The starting design is a helical minibinder of 86 residues that lays its second helix across peptide-methionine (R)-S-oxide reductase. All structures and binding outcomes here are computed predictions, not experimental measurements.

Target: MTDTKTERQLTPEQYRVLRERGTERPGSSPLNHEKRPGEFECAGCGAELFDAHTKFESGTGWPSFWDTKPGAVTTTTDTSHGMVRTEFNCAKCGGHLGHVFNDGPGPTGLRYCTNGCALDFKPAAK

Starting design: DEEEEMKELEKLIEEFEDLLEHEDDPLIEFFANFAYAMRRRNRRLWIKYERNLKGLEETTSDEYKKYRRILRRIIRLLKRFIRRNR

Predicted starting complex, target first:
Amino acid sequence: MTDTKTERQLTPEQYRVLRERGTERPGSSPLNHEKRPGEFECAGCGAELFDAHTKFESGTGWPSFWDTKPGAVTTTTDTSHGMVRTEFNCAKCGGHLGHVFNDGPGPTGLRYCTNGCALDFKPAAK
Amino acid sequence: DEEEEMKELEKLIEEFEDLLEHEDDPLIEFFANFAYAMRRRNRRLWIKYERNLKGLEETTSDEYKKYRRILRRIIRLLKRFIRRNR
């Protein structure tokens, strides 16, 4: 059962990613090039997910972060196709966000490879 | 040299991705992340990807059977990187 608040209207692509575990095309999100300070929120529910300070350029075609807000995501082992990967989801609404890897450049050593259409960016107030 | 072999690997990844029917196929994400890991030049990560690629190649699902030949080429090249970069 979802929160009693009005669920945000999702585009078909956002719905496919957040609710149907789809993956957006690489390079399709303008957030790949977003460099301003601020916060990235879940597009499905508004929960805060990433601080912009953790964002880095990975060259993969998806927005990448080396850490999350505390408690912002849950992880699940994905063993599909004979492979082992770690999926991560919004902890508040369960929306699929992407996969996390141990090859990141920051202090955590992690890289959260995230579908940009699953995110809303809120620039920092001046 | 090593840069030419990296370009060959990237070209093989592109060839595999061109065979996928949909731009949103989850293997596109996997191979983009594999290319990133190759650029990190971390032998432990390369060994992890070799295991995952072998698992994918050994899967008998009809969806992936048609890609087996190119997966074997990718795996062979990756093994050479692993041996060369101890």

On binder helix 2, E29 hydrogen-bonds to target T23 and H99, N33 hydrogen-bonds to target R111, and Y36 lies against target F56, S58, T60, D103 and R111. From helix 3, N52 reaches the backbone of target V84. Each candidate is built on and compared with the template, the best design so far. Substitutions always refer to the binder.

Q: What does D24L/G55S/Y64I do?

A: It ranks lower, and the model cannot place it reliably. D24 had formed a salt bridge with target R16, which leucine cannot make, and Y64 had rested on target H81. Either loss could matter, as could the serine added near target G82.

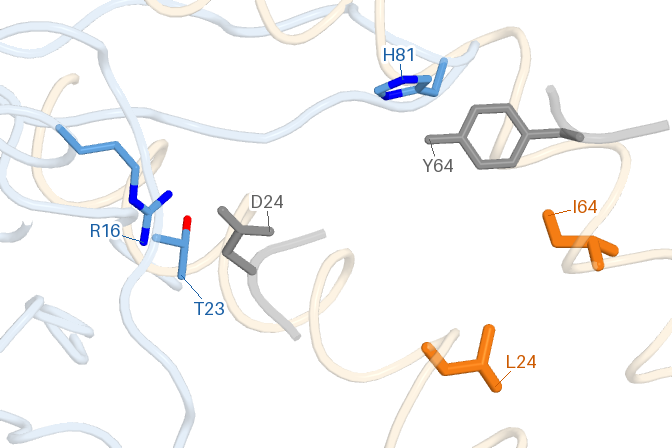
D24L and Y64I overlaid on the earlier pose with target R16, T23 and H81, showing old side chains in gray, new ones in orange and target residues in blue. These views use one predicted model apiece and draw its polar contacts as dashes; the description keeps to bonds found in a majority of the models.

Q: How does I28A/E29M/T59Y fare?

A: Predicted affinity rises sharply, and this becomes the template. M29 gives up glutamate's hydrogen bonds, keeps contact with target T23 and W62, and adds C113. An uncharged, flexible chain plausibly suits that tryptophan and cysteine. Y59 packs against target H81, which threonine only grazed, while A28 lets go of target P26. The three substitutions share the credit.

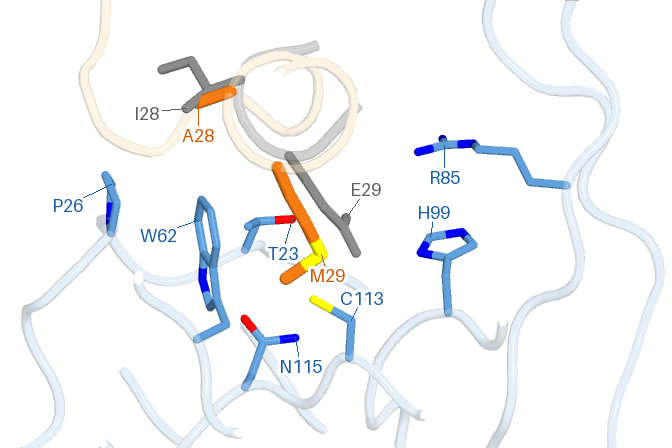
E29M and I28A with target T23, P26, W62, H99 and C113.

Q: And F30Y/N52R/G55S?

A: This is a far poorer predicted binder, with no dependable pose. In the template, F30 contacts target M83 and R85, and N52 lies against M83 while bonding to the V84 backbone. Arginine may be too long to reproduce that bond.

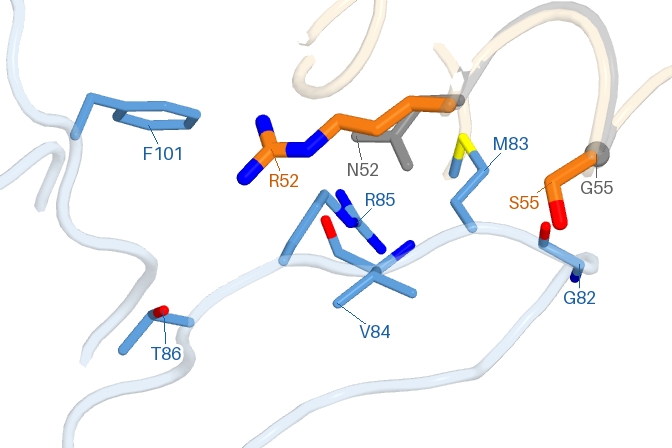
N52R and G55S overlaid on the earlier pose near target G82, M83 and V84.

Q: What follows from N33E/N52V/G55Y?

A: It ranks far lower, and its placement is uncertain. N33 had fitted against target F101, R111 and C113. Glutamate might pair with the arginine, but it also brings charge to a partly nonpolar site. Valine, meanwhile, has no side-chain group to bond with target V84.

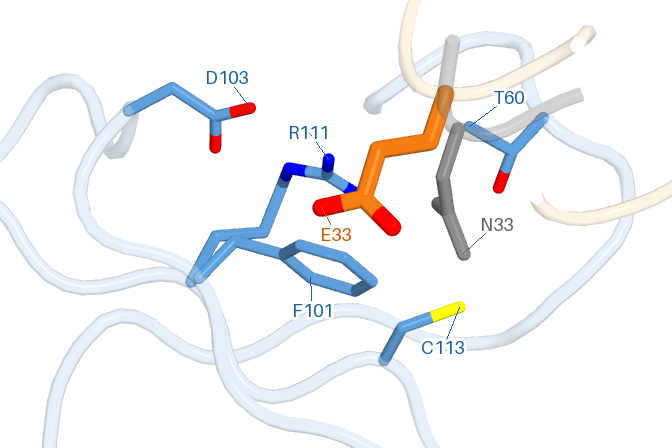
N33E overlaid on the earlier pose with target F101, R111 and C113.

Q: Where does E23K/N52S/Y59N land?

A: It is much inferior by the score, without a settled pose. Lysine reverses the charge that paired with target R25, serine may fall short of target V84, and asparagine removes the ring against target H81. Any of these could contribute.

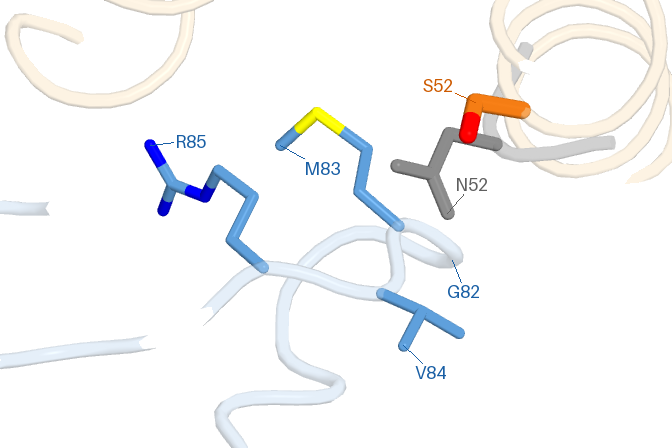
N52S with target G82, M83, V84 and R85.

Q: What about H22G/P26D/L27I?

A: It is a better predicted binder and takes over as the template. Proline had only brushed target T23, H81 and R85. D26 hydrogen-bonds to the first two and forms a salt bridge with the third, which may outweigh the nearby negative charge of target D78. I27 settles against H81, and G22 just reaches target R25.

The neighbours shift too. Binder D25 now meets target T23 and R25, and binder E21 meets target P26, while binder E23 and D24 release target R25 and R16. The gain belongs to the whole set.

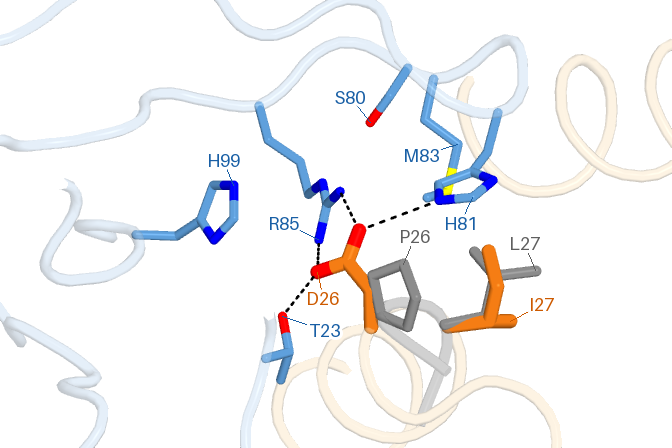
P26D and L27I with target T23, H81, M83 and R85.

Q: How does E17D/E21K/F30Y compare?

A: Predicted affinity falls steeply. K21 loses the contact with target P26, and D17 loses a faint one with target T60. Y30 keeps target M83 and adds R85, so the contacts do not fully explain so large a drop.

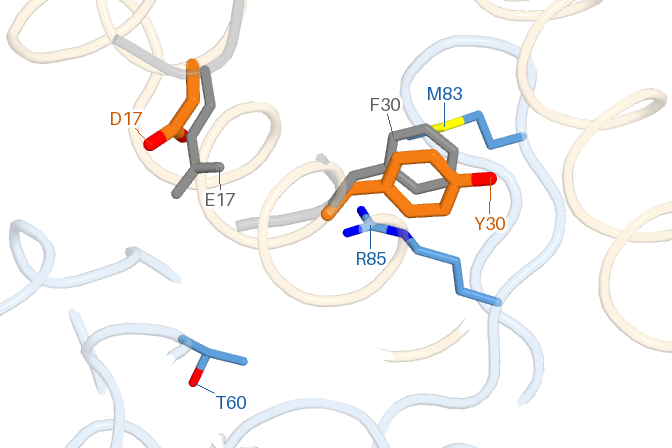
F30Y and E17D with target T60, M83 and R85.

Q: What happens with E17A/N33R?

A: It ranks far lower, and no trustworthy pose emerges. E17 had hardly touched the target, so suspicion falls on position 33. Arginine would put a long, positive chain beside target R111, where a compact amide had made a hydrogen bond.

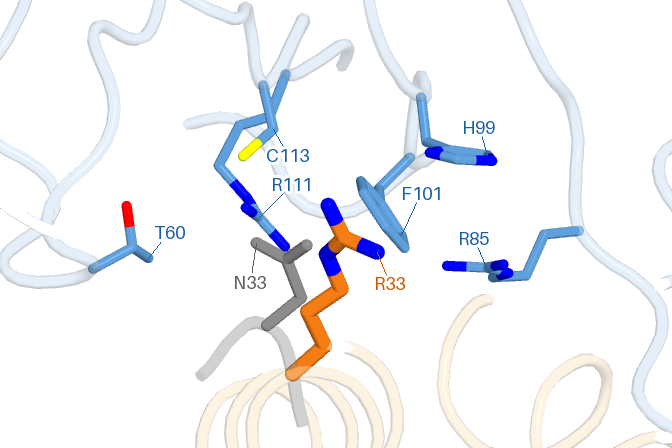
N33R overlaid on the earlier pose with target F101, R111 and C113.

Q: And E17M/M29V/A32G?

A: The candidate is a much poorer predicted binder that the model cannot dock with confidence. Short, branched valine probably cannot span target T23, W62 and C113 as methionine does. Glycine removes the methyl group lying on target T60 and W62, and may also loosen the helix.

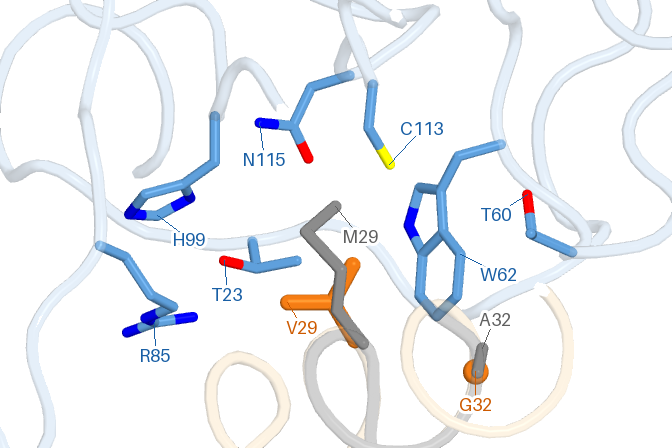
M29V and A32G with target T23, T60, W62 and C113.

Q: What does L45I/K66E bring?

A: It is superior by the score, and both substitutions enter the template. I45 rests on target D103 as leucine did, position 66 stays clear of the target, and binder E21 loses target P26. These contacts leave the improvement unexplained.

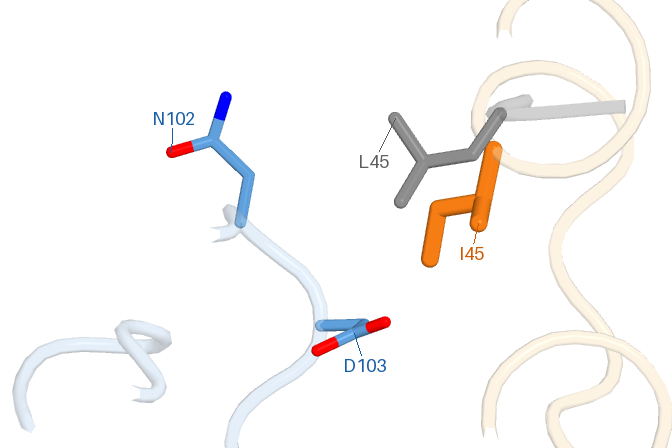
L45I with target N102 and D103.

Q: How does K11R/F30Y/N33H do?

A: It ranks far lower. Position 11 remains off the interface, H33 keeps asparagine's partners and hydrogen bond, and Y30 adds target R85 and F101 to M83. Elsewhere, binder D26 loses its bond to target H81, and binder A32 leaves target W62. The bulkier side chains may nudge the helix out of place.

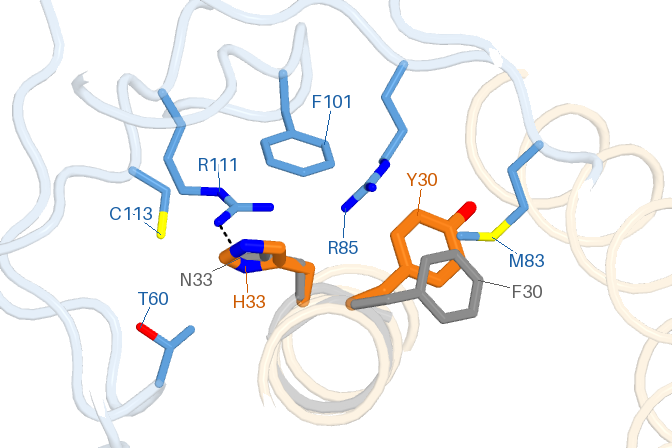
N33H and F30Y with target M83, R85, F101 and R111.

Q: What comes of D26K/A28N/Y59K?

A: There is a large fall in predicted affinity. K26 touches target H81 and bonds to the backbone of target R21, but the salt bridge with R85 and the hydrogen bonds to T23 and H81 are gone. N28 still only skims target W62, and K59 keeps target H81 and G82. The charge reversal is the likeliest cause, though it is not isolated.

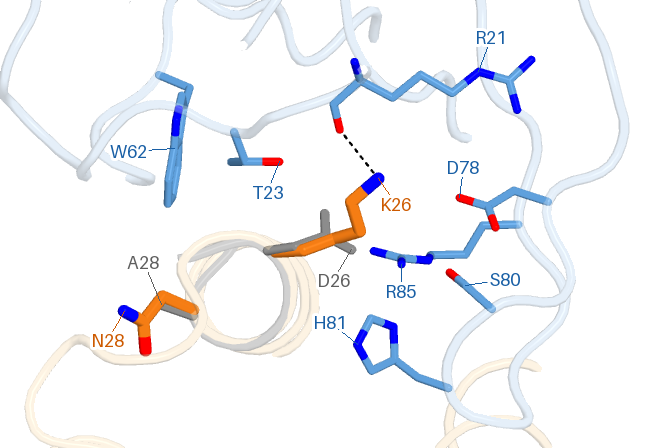
D26K and A28N with target R21, T23, W62, H81 and R85.

Q: What about N33P/Y36E/N52H?

A: It is far inferior by the score, and its pose is unreliable. Proline removes the amide that bonded to target R111 and tends to break helices. Glutamate replaces the ring lying on target F56 with a charge near target D103. Histidine changes the group facing target V84.

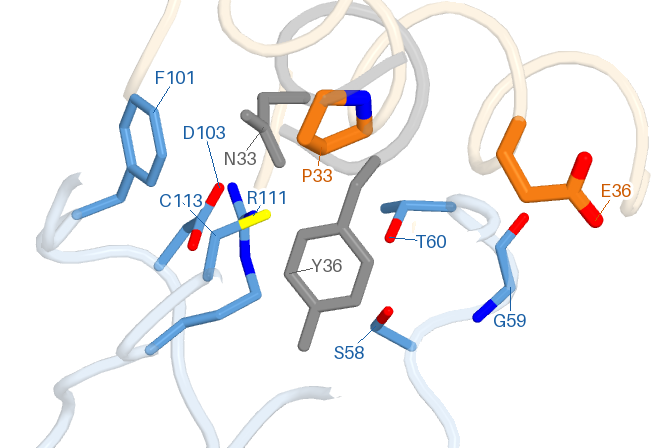
N33P and Y36E with target S58, F101, D103 and R111.

Q: Where does D24T/N52Y stand?

A: It ranks much lower, with no convincing placement. In this template D24 makes only glancing contact with target H81, which points to N52Y. A large ring probably cannot sit against target M83 and still bond to the V84 backbone.

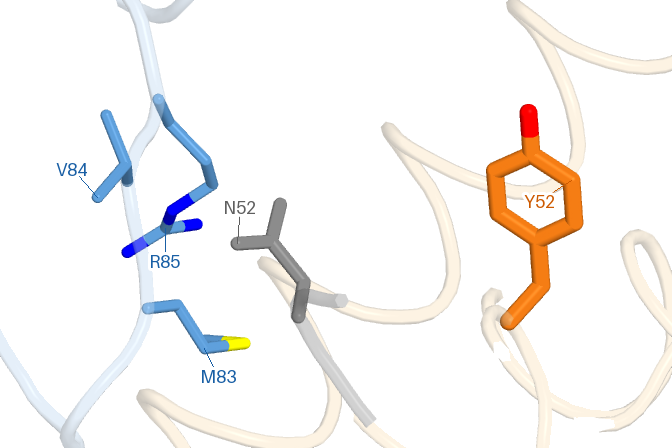
N52Y overlaid on the earlier pose with target M83, V84 and R85.

Q: And A37Q/N52I/G55K?

A: Predicted affinity falls a long way, and the pose is in doubt. Isoleucine could cover target M83, but its side chain cannot hydrogen-bond. A37 and G55 had lightly touched target D103 and the H81–G82 loop respectively, so longer chains may crowd those spots.

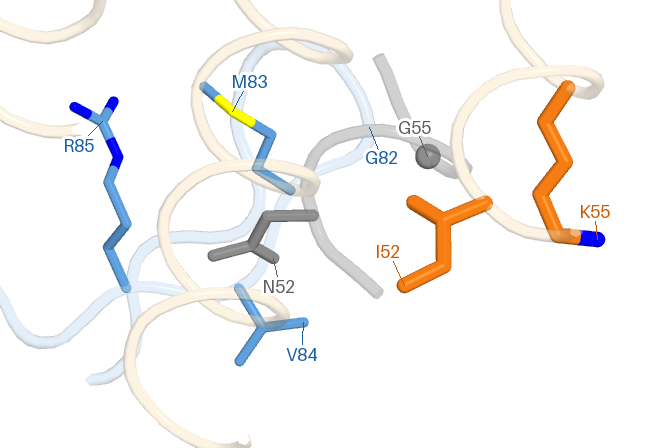
N52I and G55K overlaid on the earlier pose with target G82, M83 and V84.

Q: How does Y36K/I45R/N52Y turn out?

A: It is a far poorer predicted binder, lacking a credible pose. Lysine trades the broad ring at 36 for a positive charge near target R111. R45 could in principle pair with target D103, but the amide facing target V84 is also gone.

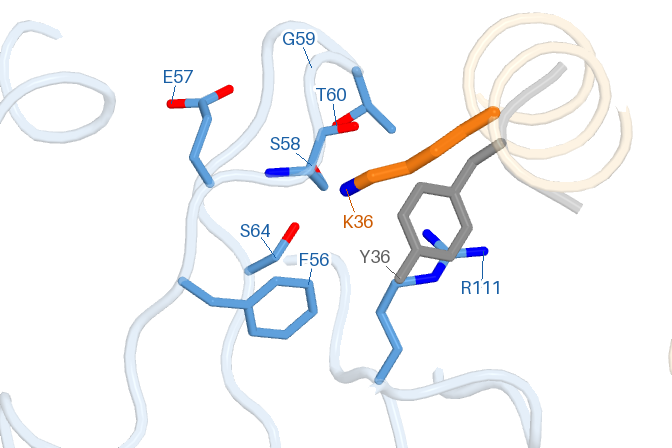
Y36K overlaid on the earlier pose with target F56, S58 and R111.

The best design overall carries H22G/P26D/L27I/I28A/E29M/L45I/T59Y/K66E. It ranks far higher than the start, and its interface is modelled with confidence.

Final design: DEEEEMKELEKLIEEFEDLLEGEDDDIAMFFANFAYAMRRRNRRIWIKYERNLKGLEEYTSDEYKEYRRILRRIIRLLKRFIRRNR

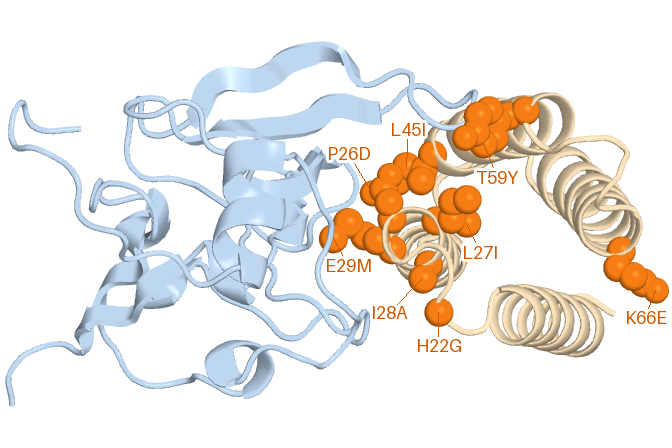
The final complex, with the target in pale blue, the binder in pale orange and side chains that differ from the start as orange spheres.

The predictions favor a binder whose second helix carries most of the interface, though no substitution is tested alone. It has acids at 25 and 26 for target R25 and R85, a long nonpolar chain at 29 against target W62 and C113, and alanine at 32 over W62. A compact amide at 33 bonds to target R111, and an aromatic ring at 36 covers target F56. Binder I27 and Y59 flank target H81, F30 and L56 meet target M83, and R40 and I45 contact target D103. Asparagine at 52 holds the target's V84 backbone.

Every candidate that replaces N33, N52 or G55, or puts tyrosine at 30, ranks lower. The predictions also argue against a positive charge at 26, shorter side chains at 29 and 32, and a charged residue in place of the ring at 36.